# A nanobody against a Bacillales receiver domain protein

The target was the cyclic-phosphate processing Receiver domain-containing protein from Bacillales.

Target sequence: MIHLYLDDYRRCPKGFKLARNADECLMALQLEEVDILSLDYDLGPSGVTGRDVVTQMINQGLFPREVYLHTSSMCGKKEMYELLYQHKPEYMILHNGPMPAKVAERIAEEYEGV

Starting nanobody (numbered sequentially, not by an antibody scheme): QVQLVESGGALVQPGGSLRLSCAASGFTVSSYAMSWYRQAPGKEREWVAAISARSDRTSYEDSVKGRFTISRDDARNTVYLQMNSLKPEDTAVYYCARFEWIGPNLVLYWGQGTQVTVSS

The predicted pose of the binder on its target:
Amino acid sequence: MIHLYLDDYRRCPKGFKLARNADECLMALQLEEVDILSLDYDLGPSGVTGRDVVTQMINQGLFPREVYLHTSSMCGKKEMYELLYQHKPEYMILHNGPMPAKVAERIAEEYEGV
Amino acid sequence: QVQLVESGGALVQPGGSLRLSCAASGFTVSSYAMSWYRQAPGKEREWVAAISARSDRTSYEDSVKGRFTISRDDARNTVYLQMNSLKPEDTAVYYCARFEWIGPNLVLYWGQGTQVTVSS
């Protein structure tokens, strides 16, 4: 089981795997068991966004245990949240915002303790 | 030394079938997620199919779903792509790739590719 961070330029939090684009994120979701997924909306100049990832997650039934949205785009966050809320399985915990510092610190401590 | 050698590419008629092989050396294929990509002339390389490490989780790009099957033979250290109901749009160089996390970063190791041509 892994923690996955989708972002095209920010530093990946300690204990997370980095997906720099939609393809890498979807490949990771398809091939790995994912505990925490943190999504960004803006994925650079290609025009592909975190909303596109969410659409494919729904179409393919690829749901992690827990989702955070760490985007600075308020409209993008709303789109991703509403789509996930409407289609997510009951087991998936969905947050309308970024990972709290305490959660990130816990994961970093678990990674260092290995 | 990590090496991936693809083979089995050929000229085939629409509706035909082919089986591609990816022989690996320098590592054990069951220890890594493995994938197939393809690149048509003048286009960017695109993902086709993937198979997980140590489990038989598989995933496919939408346009090949139901027609292509990825598999692994651990005894031969080889990954396969069975391609059925081939279409002219499937014409491309097909690449095998090893998927690896190095720290947080995803790294792909590529083979040299094998040409598949679907033409009447």

All structures and outcomes below were predicted by computation, and none was measured in an experiment.

## The CDR3 loop

Round 1 put isoleucine in place of the binder's Leu106, which in the model left it no more or less sticky toward the target. Both isomers rested against target Glu24, so moving the branch point seemed to matter little. A hydrogen bond appeared between binder Asp62 and target Gln56 without evident benefit. The starting design remained the reference, the design to beat.

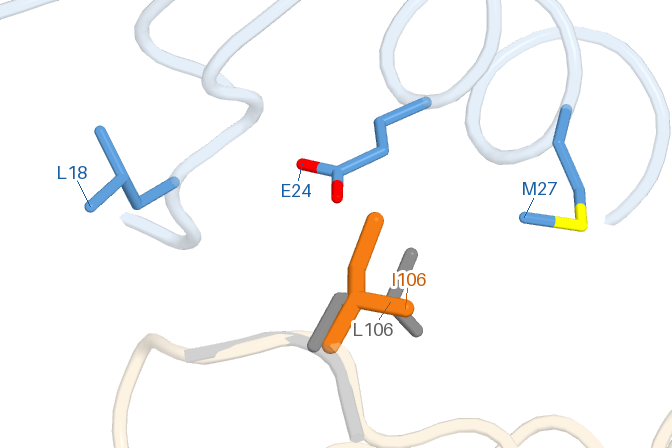
Isoleucine in place of Leu106 near target Leu18, Glu24 and Met27, with the old side chain gray, the new one orange and target residues blue. Here and below, any dashes link polar atoms that lie close in one sampled model; only those that persist from model to model count as bonds in the text.

Round 2 combined histidine in place of Phe99 with alanine in place of Leu108, and I read the prediction as a large loss for binding. Phe99 had lain against target Met27 and Leu31, while Leu108 had no stable contact. The variant could not be placed reliably on the target, leaving no contacts to explain the loss. It was discarded.

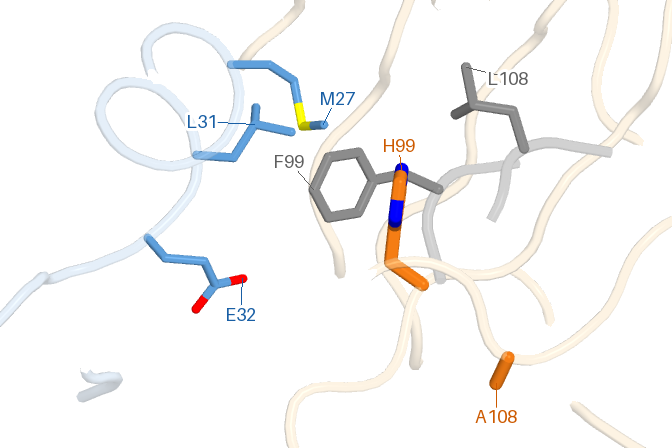
Histidine in place of Phe99 and alanine in place of Leu108, with target Met27, Leu31 and Glu32.

In round 3, the binder carrying histidine in place of Phe99 and valine in place of Ile102 showed a predicted gain in affinity over the reference. The smaller, more polar ring kept target Met27 but released Leu31, and neither residue at 102 made a lasting contact. Binder Tyr37 and Trp47 lost their packing on target Met27 and Gln30, respectively. The contacts did not explain the gain, and both substitutions entered the reference together.

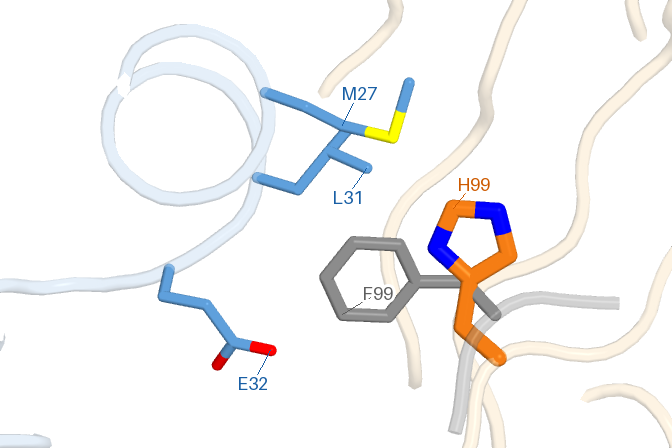
Histidine in place of Phe99, with target Met27, Leu31 and Glu32.

Round 4: the variant with arginine in place of Asn105 was predicted to bind more tightly than the reference. Asparagine had only grazed target Leu18, whereas arginine packed against it and formed a salt bridge with target Glu24. Its reach and positive charge probably outweighed both the nearby like charge of target Arg20 and a lost contact between binder Pro104 and target Cys12. Arg105 was carried forward.

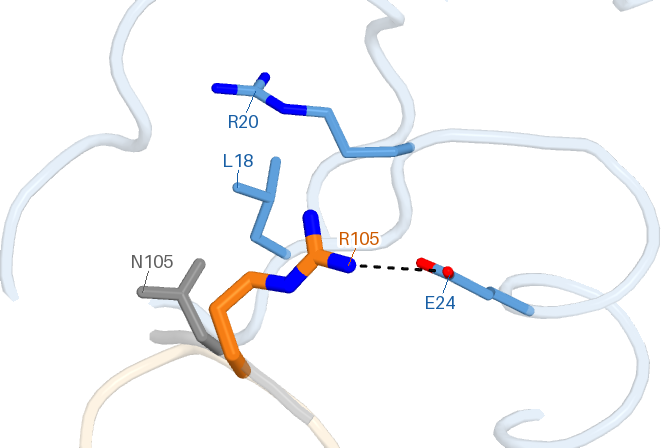
Arginine in place of Asn105, with target Leu18, Arg20 and Glu24.

## Around the target's Met27 and Leu31

In the model for round 5, asparagine in place of Ser52 and alanine in place of Leu108 made the binder less sticky. Ser52 had nestled against target Leu31, but asparagine hardly reached it. Although Ala108 picked up target Met27, binder Arg57 lost its hydrogen bond to the backbone of target Glu32, and binder Ser59 lost one to target Gln30. Disturbance around CDR2 was a plausible cause, and the reference stayed unchanged.

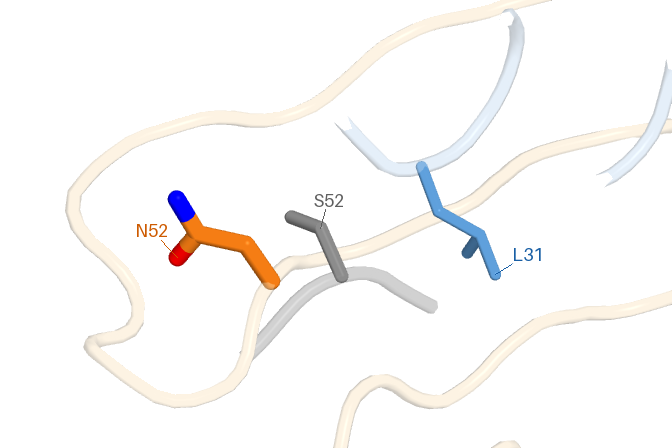
Asparagine in place of Ser52, with target Leu31.

Round 6 paired valine in place of His99 with isoleucine in place of Leu106, which by my reading of the model was a large loss for binding. Position 99 traded target Met27 for Leu31, while position 106 went from brushing Met27 to packing against target Glu24, Met27 and Ala28. The binder shifted, and its Ser59 lost the hydrogen bond to target Gln30. Isoleucine alone had been neutral earlier, so I suspected the valine, though the background differed. Neither was kept.

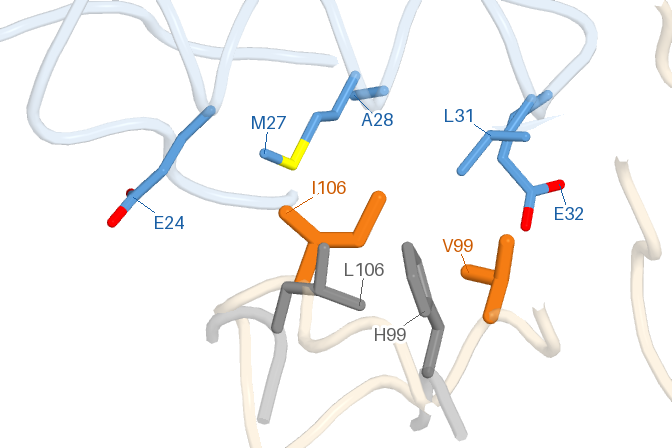
Isoleucine in place of Leu106 and valine in place of His99, with target Glu24, Met27, Ala28, Leu31 and Glu32.

Compared with the reference, the round 7 binder, with glycine in place of both Ala33 and Ser55, gained computed affinity. Removing the methyl group at 33 left only a faint contact with target Leu31, and position 55 had no steady partner before or after. Binder Trp47 gained packing on target Gln30 and Gln60, and binder Arg57 on target Glu32, although binder Ala50 and Ser59 each lost a contact. Extra room or flexibility may have let this face settle differently. Both glycines joined the reference.

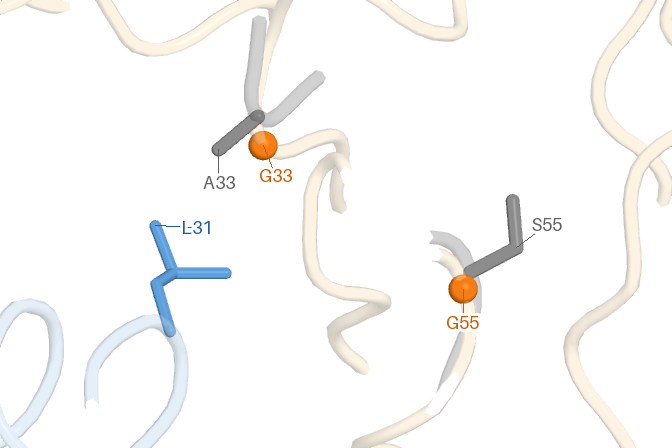
Glycine in place of both Ala33 and Ser55, with target Leu31.

Round 8: the variant with methionine in place of Ser35 was predicted to bind far less tightly. Serine had made no consistent contact, while methionine reached target Met27 and Leu31. However, binder Trp47 came off target Met27 and Gln60, and binder Ser52 came off Leu31. The longer side chain apparently won its contacts at its neighbours' expense, so Ser35 stayed.

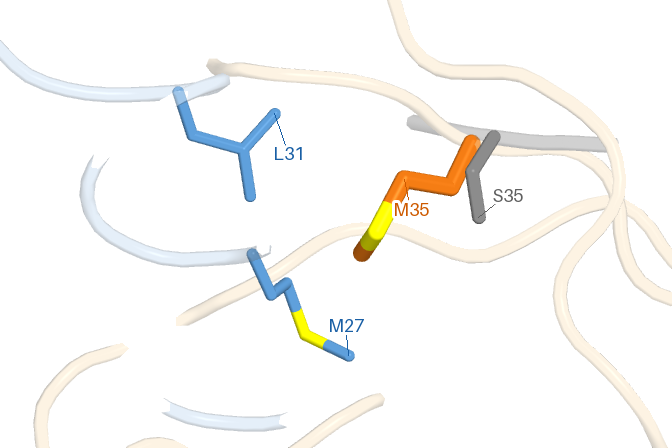
Methionine in place of Ser35, with target Met27 and Leu31.

As modelled in round 9, valine in place of Gly33 and leucine in place of His99 made the binder much less sticky. Val33 only skimmed target Leu31 and Glu32, adding little over glycine. Leu99 held target Met27 alone, where histidine in the current reference also held Leu31. Binder Trp47 lost target Gln30 and Gln60, suggesting that the fit reached in round 7 had been undone. The two effects could not be separated, and the pair was dropped.

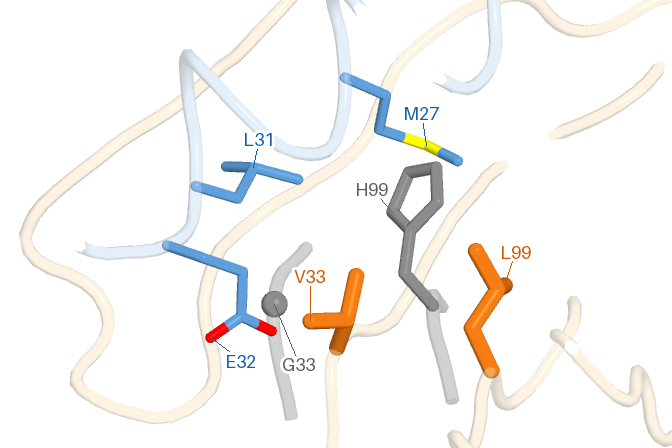
Leucine in place of His99 and valine in place of Gly33, with target Met27, Leu31 and Glu32.

## CDR3 along the target's helix and strand

Round 10 brought tyrosine in place of His99 and asparagine in place of Arg105, which I took as a large predicted loss. Tyrosine kept target Met27 and Leu31 and added a hydrogen bond to Glu32. Asparagine, however, gave up the salt bridge with target Glu24 and the packing against target Leu18 and Arg20. Reversing round 4 probably contributed, leaving tyrosine's own effect unknown. The reference stood.

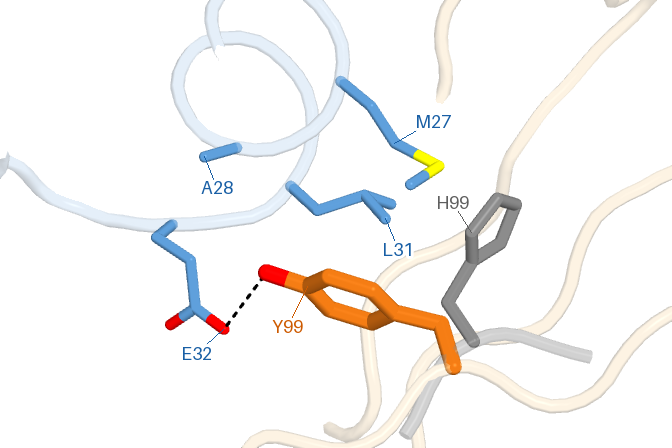
Tyrosine in place of His99, with target Met27, Ala28, Leu31 and Glu32.

In round 11, the binder carrying phenylalanine in place of Leu106 showed a steep drop in predicted affinity. The ring lay on target Met27 as leucine had, gaining no new partner, while binder Arg57 and Arg105 lost their packing on target Glu32 and Arg20, respectively. A broad, rigid ring may have fitted poorly against the helix. Leu106 was retained.

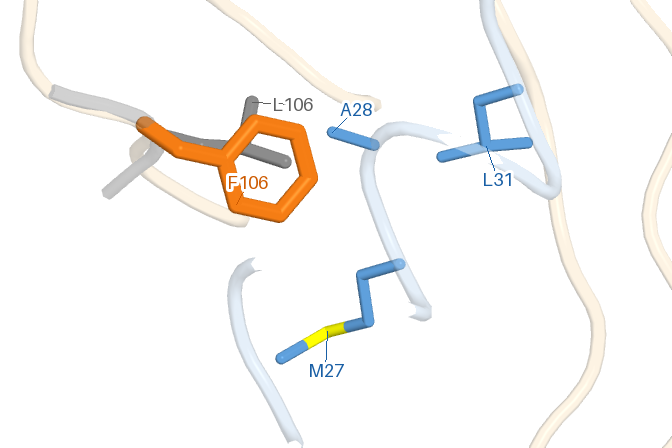
Phenylalanine in place of Leu106, with target Met27, Ala28 and Leu31.

Round 12: the variant with alanine in place of Leu108 was computed to bind more tightly, and it became the reference. Neither side chain had a persistent target contact, so the contacts offered no explanation. The same substitution had belonged to losing pairs in rounds 2 and 5, a reminder that a pair's result need not hold for one member in another background.

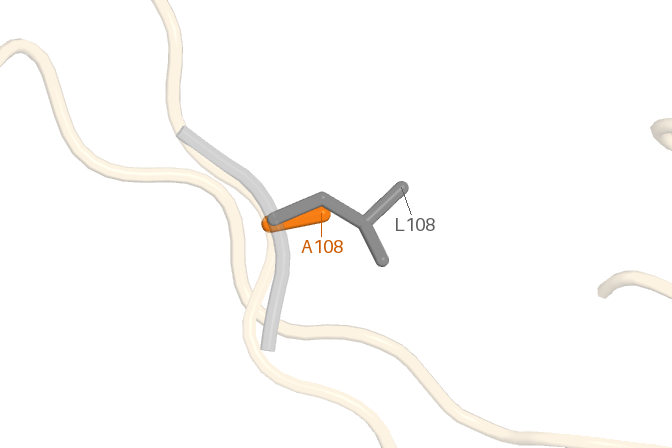
Alanine in place of Leu108, with no target residue near enough to be drawn.

Round 13 introduced glutamine in place of Ala50 and phenylalanine in place of Pro104, leaving the modelled binder far less sticky. Ala50 had lightly touched target Met27, Gln30 and Leu31; glutamine pressed on all three and hydrogen-bonded to Gln30 and the Met27 backbone. Phe104 kept proline's backbone hydrogen bond with target Leu18 and added packing on target Cys12, Lys17 and Leu18. Yet binder Ser52 and Arg57 lost packing on target Leu31 and Glu32, perhaps displaced by the added bulk. Neither substitution was kept.

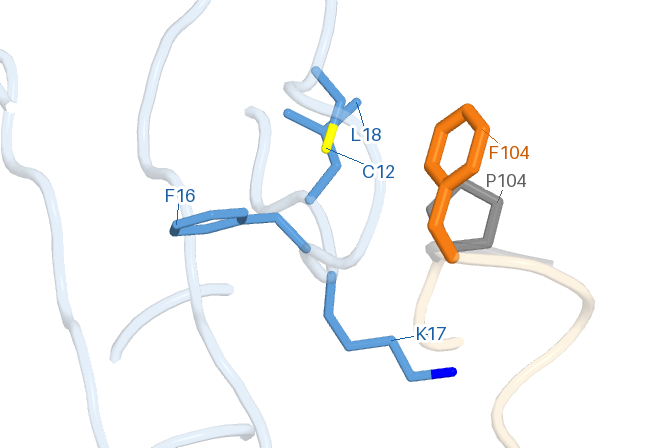
Phenylalanine in place of Pro104, with target Cys12, Phe16, Lys17 and Leu18.

## Beside the target's glutamates

In round 14, I read isoleucine in place of Ser52 as a predicted loss for binding. Serine had packed only against target Leu31, while isoleucine also met Glu32 and Glu33, setting a nonpolar group beside two carboxylates that favor water. That mismatch may have contributed, along with packing lost by binder Tyr37, Arg57 and Leu106. A new backbone hydrogen bond between binder Ala53 and target Leu31 did not compensate, and Ser52 stayed.

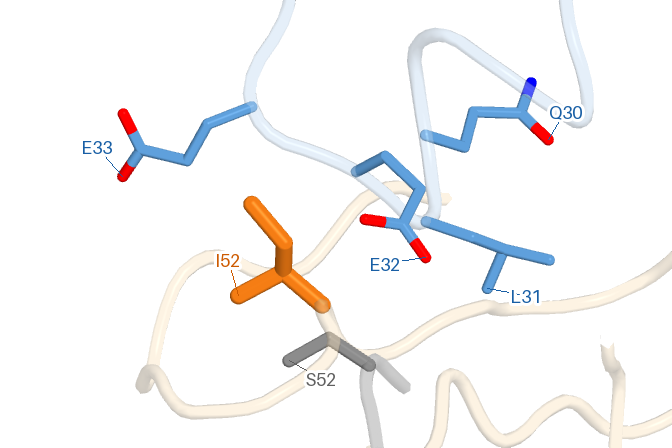
Isoleucine in place of Ser52, with target Gln30, Leu31, Glu32 and Glu33.

Against the reference, the round 15 binder with aspartate in place of Arg105 showed a large loss of computed affinity. The salt bridge to target Glu24 and the packing on Leu18 vanished, and the short acid merely grazed target Lys17 and Arg20. Despite those basic neighbours, this site seemed to prefer a long, positive side chain able to reach Glu24. Arg105 was retained.

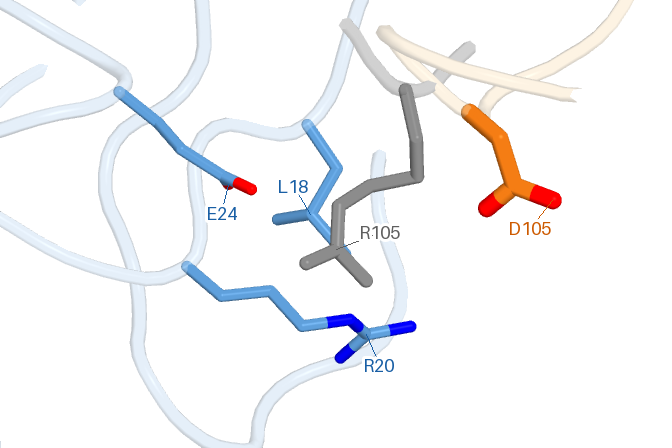
Aspartate in place of Arg105, with target Leu18, Arg20 and Glu24.

## The nonpolar face of the target's helix

Round 16: the variant with glutamate in place of Leu106 was predicted to bind far less tightly and was set aside. Leucine had covered target Met27 and Ala28, whereas the variant gave no dependable binding arrangement. I inferred that a negative charge was poorly suited to a nonpolar patch beside target Glu24.

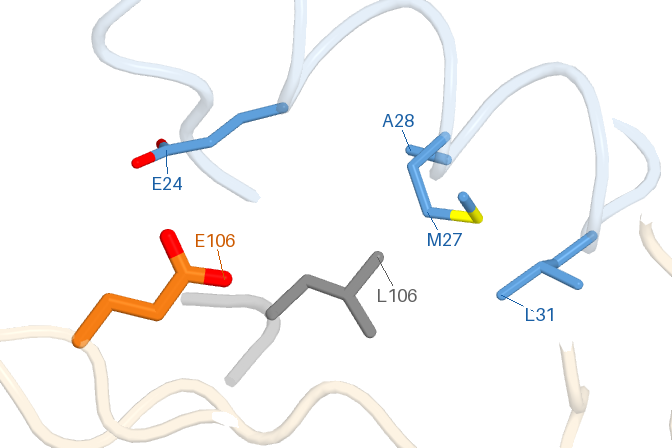
Glutamate in place of Leu106, laid onto the earlier design's pose, with target Glu24, Met27, Ala28 and Leu31.

In the round 17 model, methionine in place of Leu106 left the binder about as sticky as before. It kept target Met27 and exchanged Ala28 for Leu31. Like isoleucine in round 1, a nonpolar, nonaromatic chain of similar size seemed an adequate stand-in. With nothing gained, the reference kept leucine.

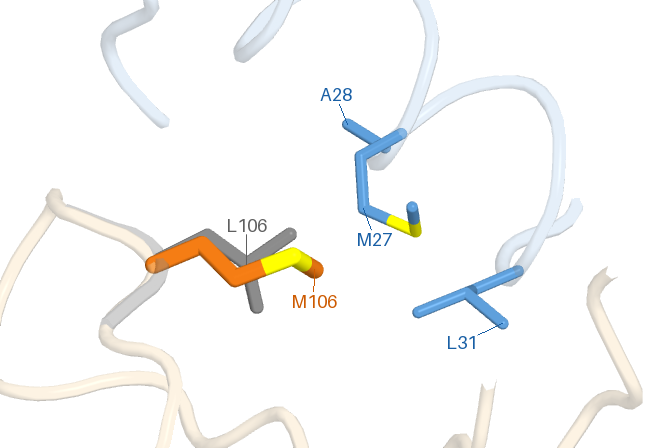
Methionine in place of Leu106, with target Met27, Ala28 and Leu31.

Round 18 joined leucine in place of Ser35 with tryptophan in place of Leu106, to my eye a heavy loss for predicted binding. Position 35 moved from target Met27 to Leu31. Tryptophan kept target Met27 and Ala28, spread to Lys17 and Glu24, and hydrogen-bonded to the Leu18 backbone. Meanwhile binder Tyr37 and Trp47 lost target Met27, and binder Ser52 lost Leu31. Rounds 8 and 11 suggested that either enlargement could have hurt, and both were discarded.

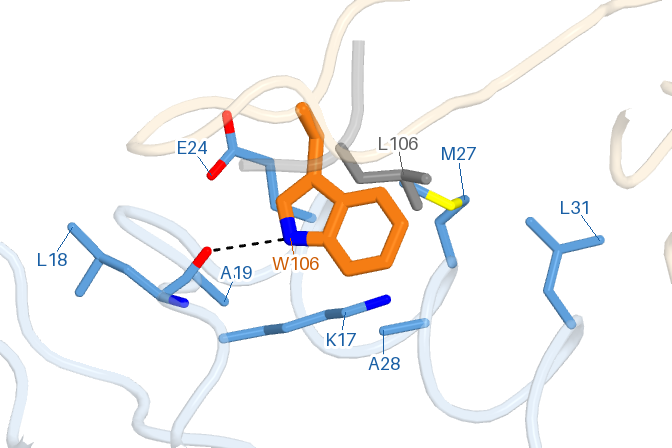
Tryptophan in place of Leu106, with target residues including Lys17, Leu18, Glu24, Met27 and Ala28.

In round 19, the binder carrying glutamine in place of Ala50 and methionine in place of Ile51 showed much lower predicted affinity than the reference. Glutamine again turned light contacts with target Met27, Gln30 and Leu31 into packing and hydrogen bonds. Position 51 still only brushed Leu31, and binder Leu106 lost target Ala28. Burying a polar amide may have cost more than its bonds returned, but glutamine was never tried alone. The pair was not kept.

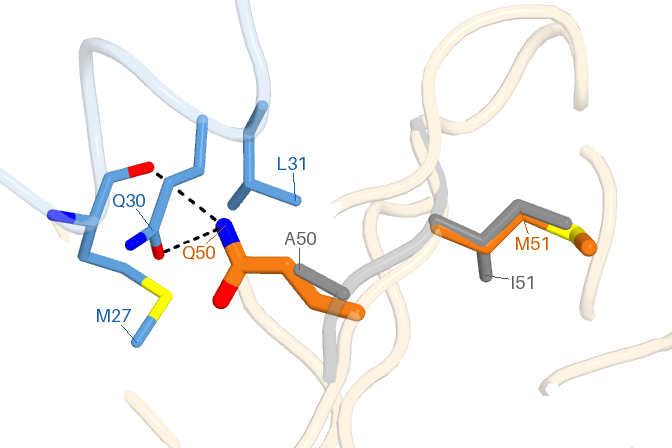
Glutamine in place of Ala50 and methionine in place of Ile51, with target Met27, Gln30 and Leu31.

## The whole interface

The best design was the reference from round 12, which differed from the start by Gly33, Gly55, His99, Val102, Arg105 and Ala108. It was predicted to bind far better than the starting nanobody, and its interface was modelled with confidence.

Final sequence: QVQLVESGGALVQPGGSLRLSCAASGFTVSSYGMSWYRQAPGKEREWVAAISARGDRTSYEDSVKGRFTISRDDARNTVYLQMNSLKPEDTAVYYCARHEWVGPRLVAYWGQGTQVTVSS

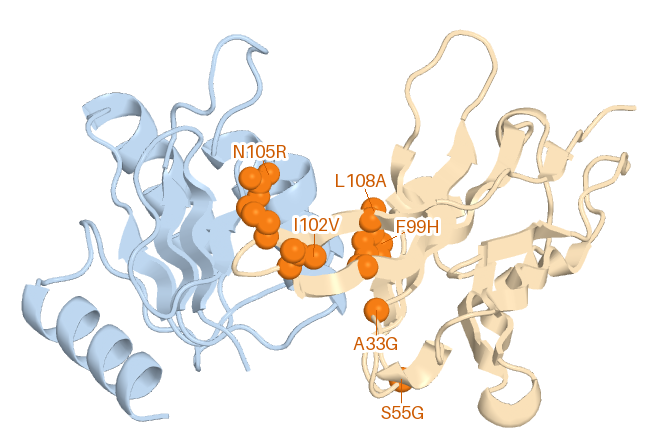
The whole final complex, with the target pale blue, the binder pale orange and side chains that differ from the start as orange spheres.

The predictions favored a binder that enclosed the target's Met27 and Leu31 without crowding them. Binder Ser35, Tyr37, Trp47, His99 and Leu106 surrounded Met27, while Ser52 and His99 met Leu31. Binder Trp47 and Ser59 held target Gln30, and binder Arg57 bonded to the backbone of target Leu29 and Glu32. In CDR3, Trp101 spanned target Ile2, Lys17, Ala28 and Glu32, and the backbone of binder Gly103 and Pro104 bonded to target Lys17 and Leu18. Several of these positions, including both tryptophans, were never varied, so their importance was inferred from contacts alone.

The clearest predicted preferences were for arginine at binder position 105, paired with target Glu24, and a medium-sized nonpolar side chain at 106. Serine was favored over the larger residues tried at 35 and 52, and alanine over leucine at 108. Support for Gly33, Ala50, Gly55, His99 and Val102 came only from paired substitutions. The predictions argued against acids at 105 or 106, aromatic rings at 106, and added bulk facing the target's helix, where new contacts repeatedly came with the loss of existing ones.